Design review of a minibinder against a DUF19 domain-containing protein

The target is a DUF19 domain-containing protein from Candidatus Atelocyanobacterium thalassa.

Target sequence: MILLKHKFNLLKVCIGSLIINLYIIPLNIYTNAQNSWNQYSVCINQLKKFEIEGEDAATACSDALIPKELSKCVSIIGNTTQINGNDSLRACFQVRRPVDLGNCVANIYQIFPSQTYINTNLDINKTNSLTLLDSCRSSLNPKLYSECVIATIKEVENITHIKAMSICLTAENMF

Starting binder sequence: DDRDPRALSRFFPGEDPDILARLVLSWLLEAVRTDDELARRHHRRMARIAYRVLKKTDPREARRVLEEFRRRVRRRQ

This is the structural model for those sequences.
Amino acid sequence: MILLKHKFNLLKVCIGSLIINLYIIPLNIYTNAQNSWNQYSVCINQLKKFEIEGEDAATACSDALIPKELSKCVSIIGNTTQINGNDSLRACFQVRRPVDLGNCVANIYQIFPSQTYINTNLDINKTNSLTLLDSCRSSLNPKLYSECVIATIKEVENITHIKAMSICLTAENMF
Amino acid sequence: DDRDPRALSRFFPGEDPDILARLVLSWLLEAVRTDDELARRHHRRMARIAYRVLKKTDPREARRVLEEFRRRVRRRQ
């Protein structure tokens, strides 16, 4: 009877130790998987692809209404233009509709004159892209603004892109 | 909202007052239009952050943007 009680107690201790180890292993795996699917982790990791410091990325993503839309805005601009990640993040964070901002910049940028000027194109394209970013983030409705700019450039002969952007932004202000 | 607004102000430094005014107006107008309470609070908070920077930088433009906002809200009614 005493030997049987010692066997049960030893067996209970071994089973308890195994159960604890099994719990610990799944918890560690679950914690790592949860970090991979975390909306803030996705947002931060997306922003870091554009040379944005992790603390700035974390602050912006944590304050975004929809973090994936913030990081999508930066991705659209970064994949289309030569605007650096920090300037893109600032603009994307400042606007109420980040994806519409990103699309405004991308859609207008794609109709800029295609001119292959090695070296000088980098400086001119960066200046034009920053002006475009400022115009899009200044618009109360970047989707409609970009449609106005594209239509003006297409339908008005010999108009400059800067003039078209100015006309369309001024038309919004009459409100 | 429990988040410190000073941590966010670094995303608005040295901006052109005209751009800041347009951002404030955009956030205020969206806050009026949204039916979702969480989105409305977020929009108001963003507007407050941008407005605080604008008021410090250009108080005349800050007053102008609030009057423009009131004018647009009255027109919708």

All structures and changes in binding described here are computed predictions, not measurements.

The first trial makes the change Ile19Ser in the binder's first helix, where isoleucine packs against the target's Asp134 and Arg137. The variant should bind far less tightly than the starting design, which remains the current lead. Serine only grazes target Arg137 and Ser138, and binder Arg10 loses its packing on target Thr59. A small polar side chain probably leaves too much of this surface uncovered.

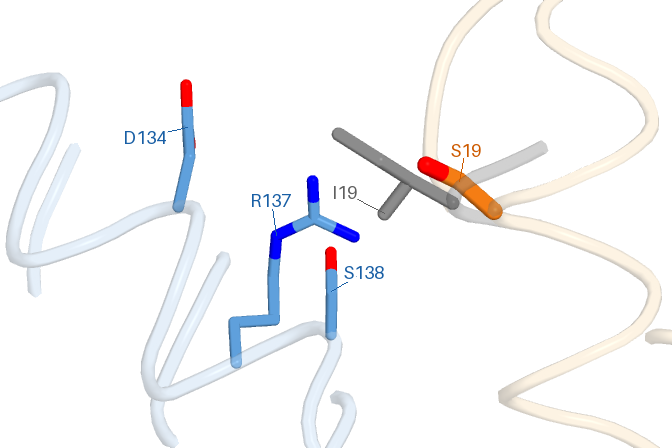
Ile19Ser beside target Asp134, Arg137 and Ser138, with the old side chain in gray, the new one in orange and the target's residues in blue. These views use one predicted model apiece and draw its polar contacts as dashes; the text goes by what most predictions agree on, which may be fewer bonds.

Phe11Leu alters the binder's opening loop. The phenylalanine rests against target Thr59, Ala60, Leu89 and Phe93, and its backbone hydrogen-bonds to Gln94. Under this change, predicted affinity moves downward. Leucine keeps Ala60, Phe93 and the backbone bond but no longer reaches Thr59 or Leu89, and binder Arg10 also lets go of Thr59. New polar contacts from binder Arg22 and Arg72 do not make up the difference, which suggests that this largely nonpolar patch needs the breadth of the ring.

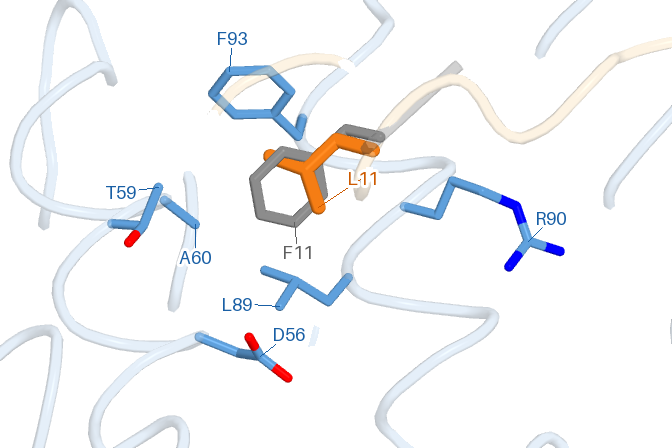
Phe11Leu with target Asp56, Thr59, Ala60, Leu89, Arg90 and Phe93.

Arg3Glu reverses a charge near the binder's N-terminus, where the arginine only brushes target Ser62 and Asp63. From what the model says, it likely has little effect on binding, and the current lead stands. Glutamate makes no lasting contact, so this position seems too peripheral for its charge to matter.

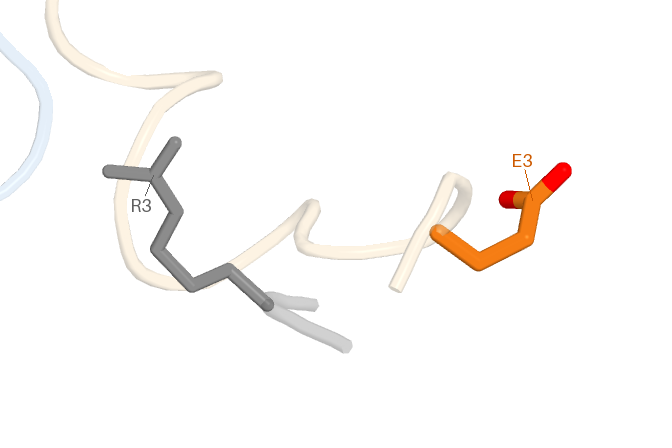
Arg3Glu, with the old binder laid onto the new pose and no target residue near enough to draw.

Ile19Leu returns to the isoleucine lying against target Asp134 and Arg137. This variant should bind about as well as the current lead, and it is not kept. Leucine packs on Arg137 and Ser138 instead. Set beside the serine result, this implies that nonpolar bulk matters more here than exact shape.

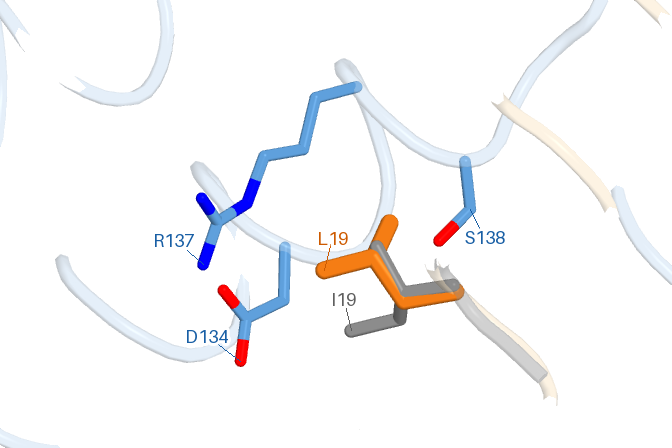
Ile19Leu with target Asp134, Arg137 and Ser138.

Glu15Arg replaces a binder loop residue that hydrogen-bonds to target Gln94 and forms a salt bridge with Arg137. Computed affinity falls, so the glutamate stays. The arginine finds no stable partner. Both interactions are gone, and a positive charge is probably unwelcome so close to Arg137.

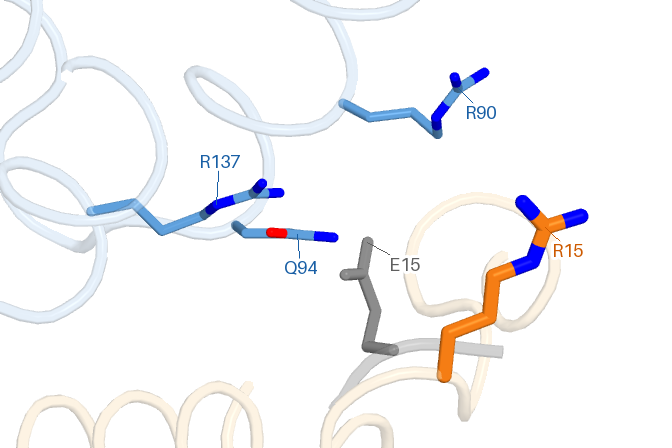
Glu15Arg with target Arg90, Gln94 and Arg137.

Glu30Lys falls in the binder's first helix, where glutamate packs on target Arg96 and forms salt bridges with Arg96 and Arg97. According to the model, it likely diminishes binding severely. The variant has no reliable placement on the target, so its contacts cannot be read. Repulsion between lysine and the arginine pair is a plausible cause.

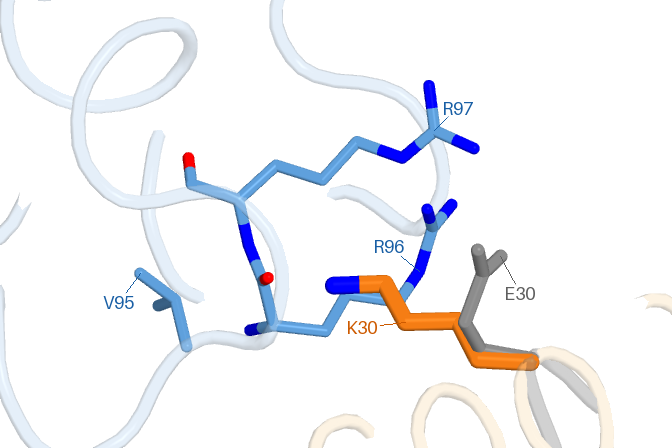
Glu30Lys laid onto the earlier design's pose, with target Val95, Arg96 and Arg97.

Glu30Ser puts a small neutral residue in place of the same glutamate, the partner of target Arg96 and Arg97. The variant should bind roughly as tightly as the current lead, which stays unchanged. Serine still packs on Arg96 but forms no salt bridges. Those bridges therefore look dispensable, and the trouble with lysine more likely lies in what it adds than in what it removes.

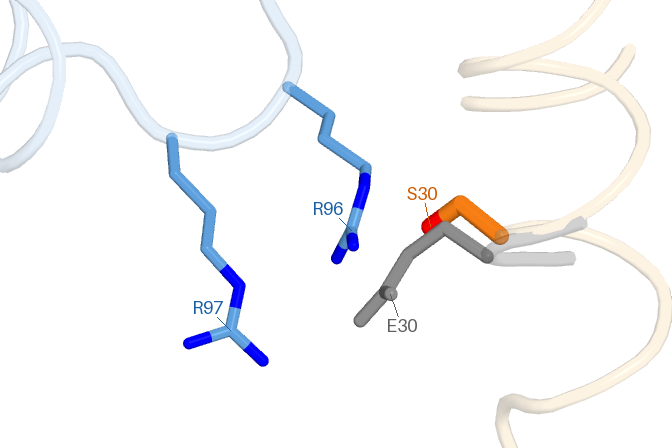
Glu30Ser with target Arg96 and Arg97.

Ser26Leu changes a residue in the same binder helix that hydrogen-bonds to target Arg96. Modelled affinity drops sharply, and the change is discarded. No dependable bound arrangement emerges. Leucine cannot make the side-chain hydrogen bond and may also be too large for the space, but this trial cannot separate the two effects.

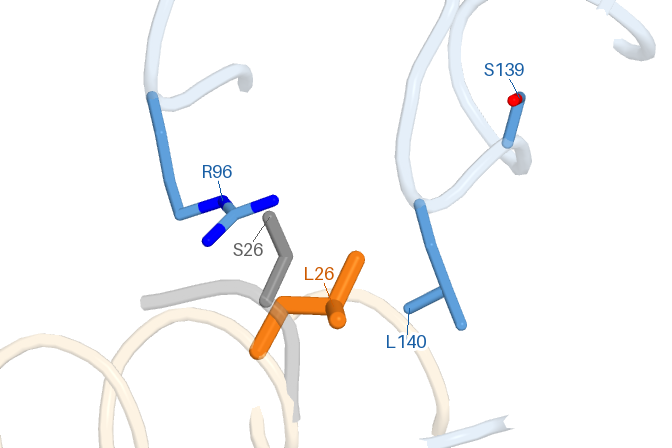
Ser26Leu with target Arg96, Ser139 and Leu140.

Leu38Ile sits in the binder's second helix, where leucine makes only glancing contact with target Leu65. The model indicates that it likely leaves binding much as it was, and it is not adopted. Isoleucine touches Leu65 just as lightly, while binder Arg10 loses its packing on target Thr59. Either nonpolar shape appears to serve at this edge.

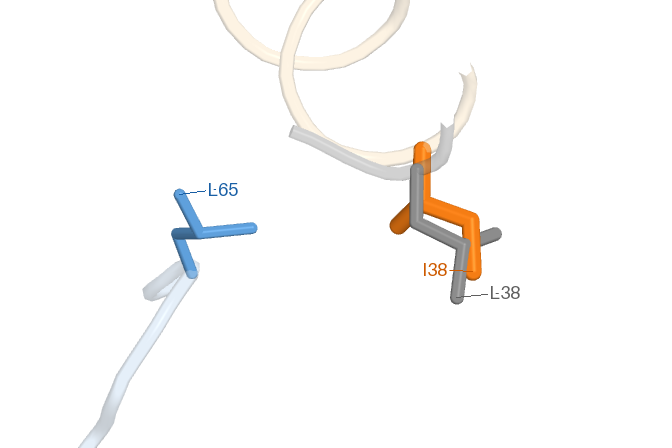
Leu38Ile with target Leu65.

Trp27Asn replaces a large aromatic residue in the binder's first helix. Tryptophan packs against target Gln94, Val95 and Arg96 and hydrogen-bonds to the Gln94 backbone. The variant should bind more tightly, and it becomes the current lead. Asparagine keeps the backbone bond and gives up the packing. Elsewhere, binder His43 now packs on target Arg96, and binder Arg72 hydrogen-bonds to the backbone of target Glu172. The smaller residue may let the helices settle more favorably while preserving the useful polar contact.

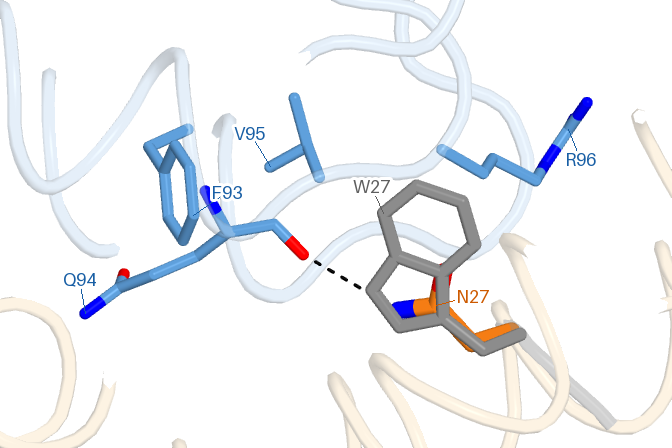
Trp27Asn with target Phe93, Gln94, Val95 and Arg96.

Ile19Arg, made on the lead carrying Asn27, puts a positive charge where isoleucine packs on target Asp134 and Arg137. Predicted affinity moves steeply downward, and the model cannot place the binder with confidence. Although Asp134 might offer a salt bridge, Arg137 would oppose the charge. Together, the serine, leucine and arginine variants point to a need for a medium-sized hydrophobic side chain.

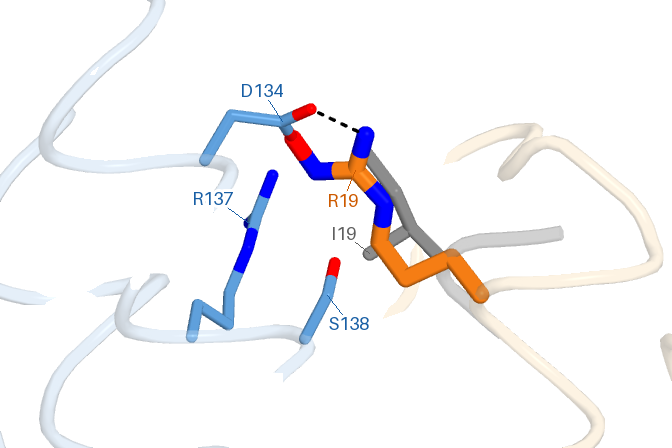
Ile19Arg with target Asp134, Arg137 and Ser138.

Phe11Glu swaps an acid for the binder ring that covers target Thr59, Ala60, Leu89 and Phe93. From what the model says, it likely weakens binding greatly. No trustworthy complex is predicted. Leucine already falls short here, and glutamate would add the cost of burying a charge against a mostly nonpolar surface.

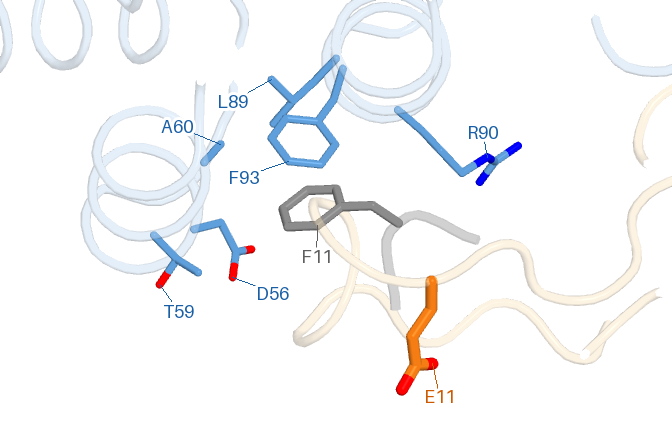
Phe11Glu with target Asp56, Thr59, Ala60, Leu89, Arg90 and Phe93.

Arg10Pro changes the neighboring binder loop residue, which forms a salt bridge with target Asp56 and both packs on and hydrogen-bonds to Thr59. The variant should bind more tightly than the current lead and takes its place, carrying Asn27 along. The arginine's contacts disappear, as does the packing of binder Leu8 on target Asp63 and Phe93. In exchange, the backbones of binder Pro10, Phe11 and Pro13 hydrogen-bond to target Arg90, and binder Glu15 gains a salt bridge with it. Proline probably holds the loop in a shape that presents its carbonyls to Arg90, and removing a positive charge may ease that approach.

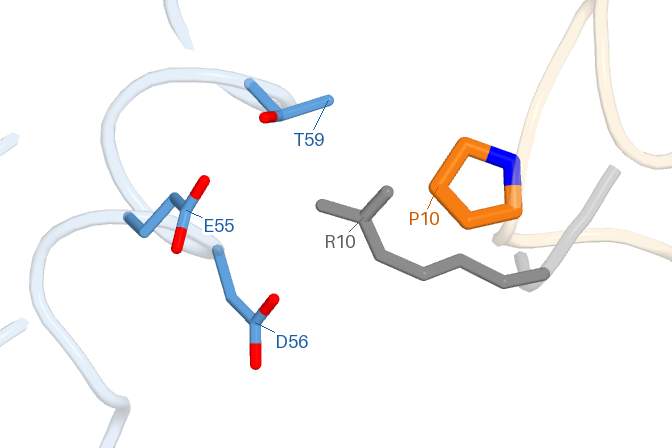
Arg10Pro with target Glu55, Asp56 and Thr59.

Leu29Thr alters a residue in the binder's first helix that only just reaches target Leu140. Computed affinity declines steeply, so leucine is retained. Threonine has no persistent contact with the target, but losing so light a touch does not explain the size of the drop. One possibility is that threonine, which is less suited to helices, unsettles the binder itself.

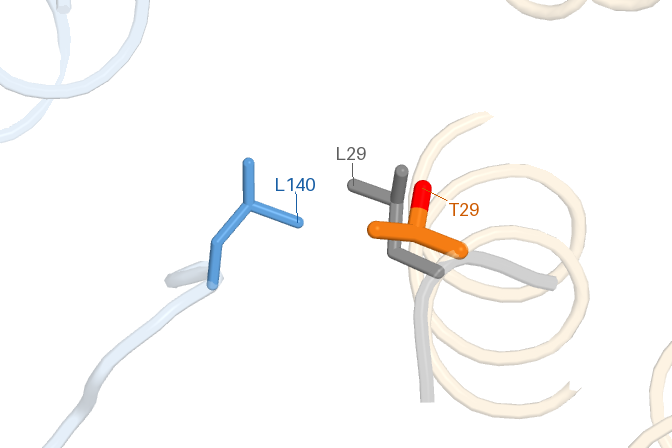
Leu29Thr with target Leu140.

Arg22Ala shortens a side chain in the same helix. In the current lead, the arginine packs on target Ser138 and Leu140, hydrogen-bonds to Asn173 and the Ser138 backbone, and forms a salt bridge with Glu172. The model suggests that the change likely diminishes binding drastically, and the lead stands. The variant has no convincing docked position, presumably because alanine has neither the reach nor the polar groups to sustain this network.

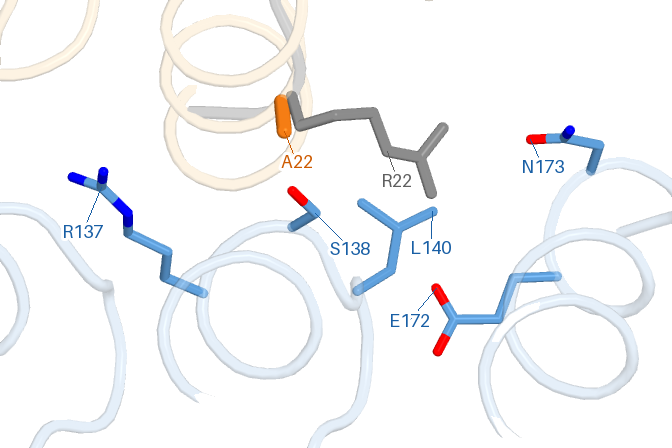
Arg22Ala laid onto the earlier design's pose, with target Arg137, Ser138, Leu140, Glu172 and Asn173.

The best design overall carries Trp27Asn and Arg10Pro. Its interface is modelled with confidence, and it is predicted to bind far more tightly than the starting design.

Final binder sequence: DDRDPRALSPFFPGEDPDILARLVLSNLLEAVRTDDELARRHHRRMARIAYRVLKKTDPREARRVLEEFRRRVRRRQ

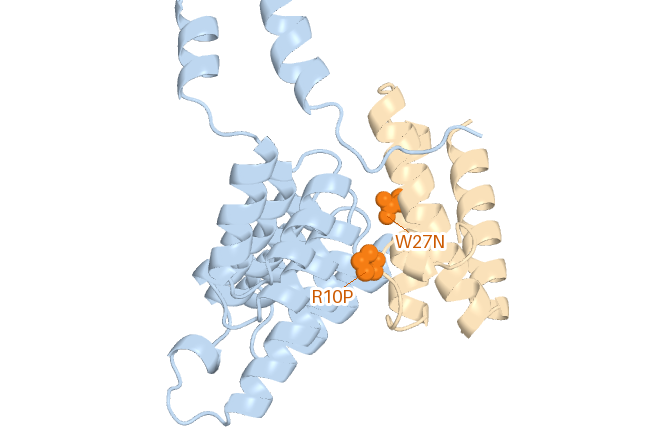
The whole final complex, with the target in pale blue, the binder in pale orange and the side chains that differ from the start as orange spheres.

For this target, the predictions favor an aromatic ring at binder position 11 over target Thr59, Ala60, Leu89 and Phe93, with proline at 10 and the loop backbone engaging target Arg90. They favor glutamate at binder position 15, between target Arg90 and Arg137, and isoleucine or leucine at 19 against Arg137. Binder position 22 does best with arginine reaching toward target Ser138, Glu172 and Asn173. Along target Gln94 to Arg96, compact polar residues are preferred, with serine at binder position 26 and asparagine at 27. Leucine at 29 is worth keeping, though the reason is uncertain.

The predictions leave some freedom at binder positions 3 and 38, and accept glutamate or serine at 30. They argue against positive charges at 15, 19 and 30, all of which face target arginines, against leucine at 26, against a smaller or acidic residue at 11, and against trimming the side chains at 19 and 22.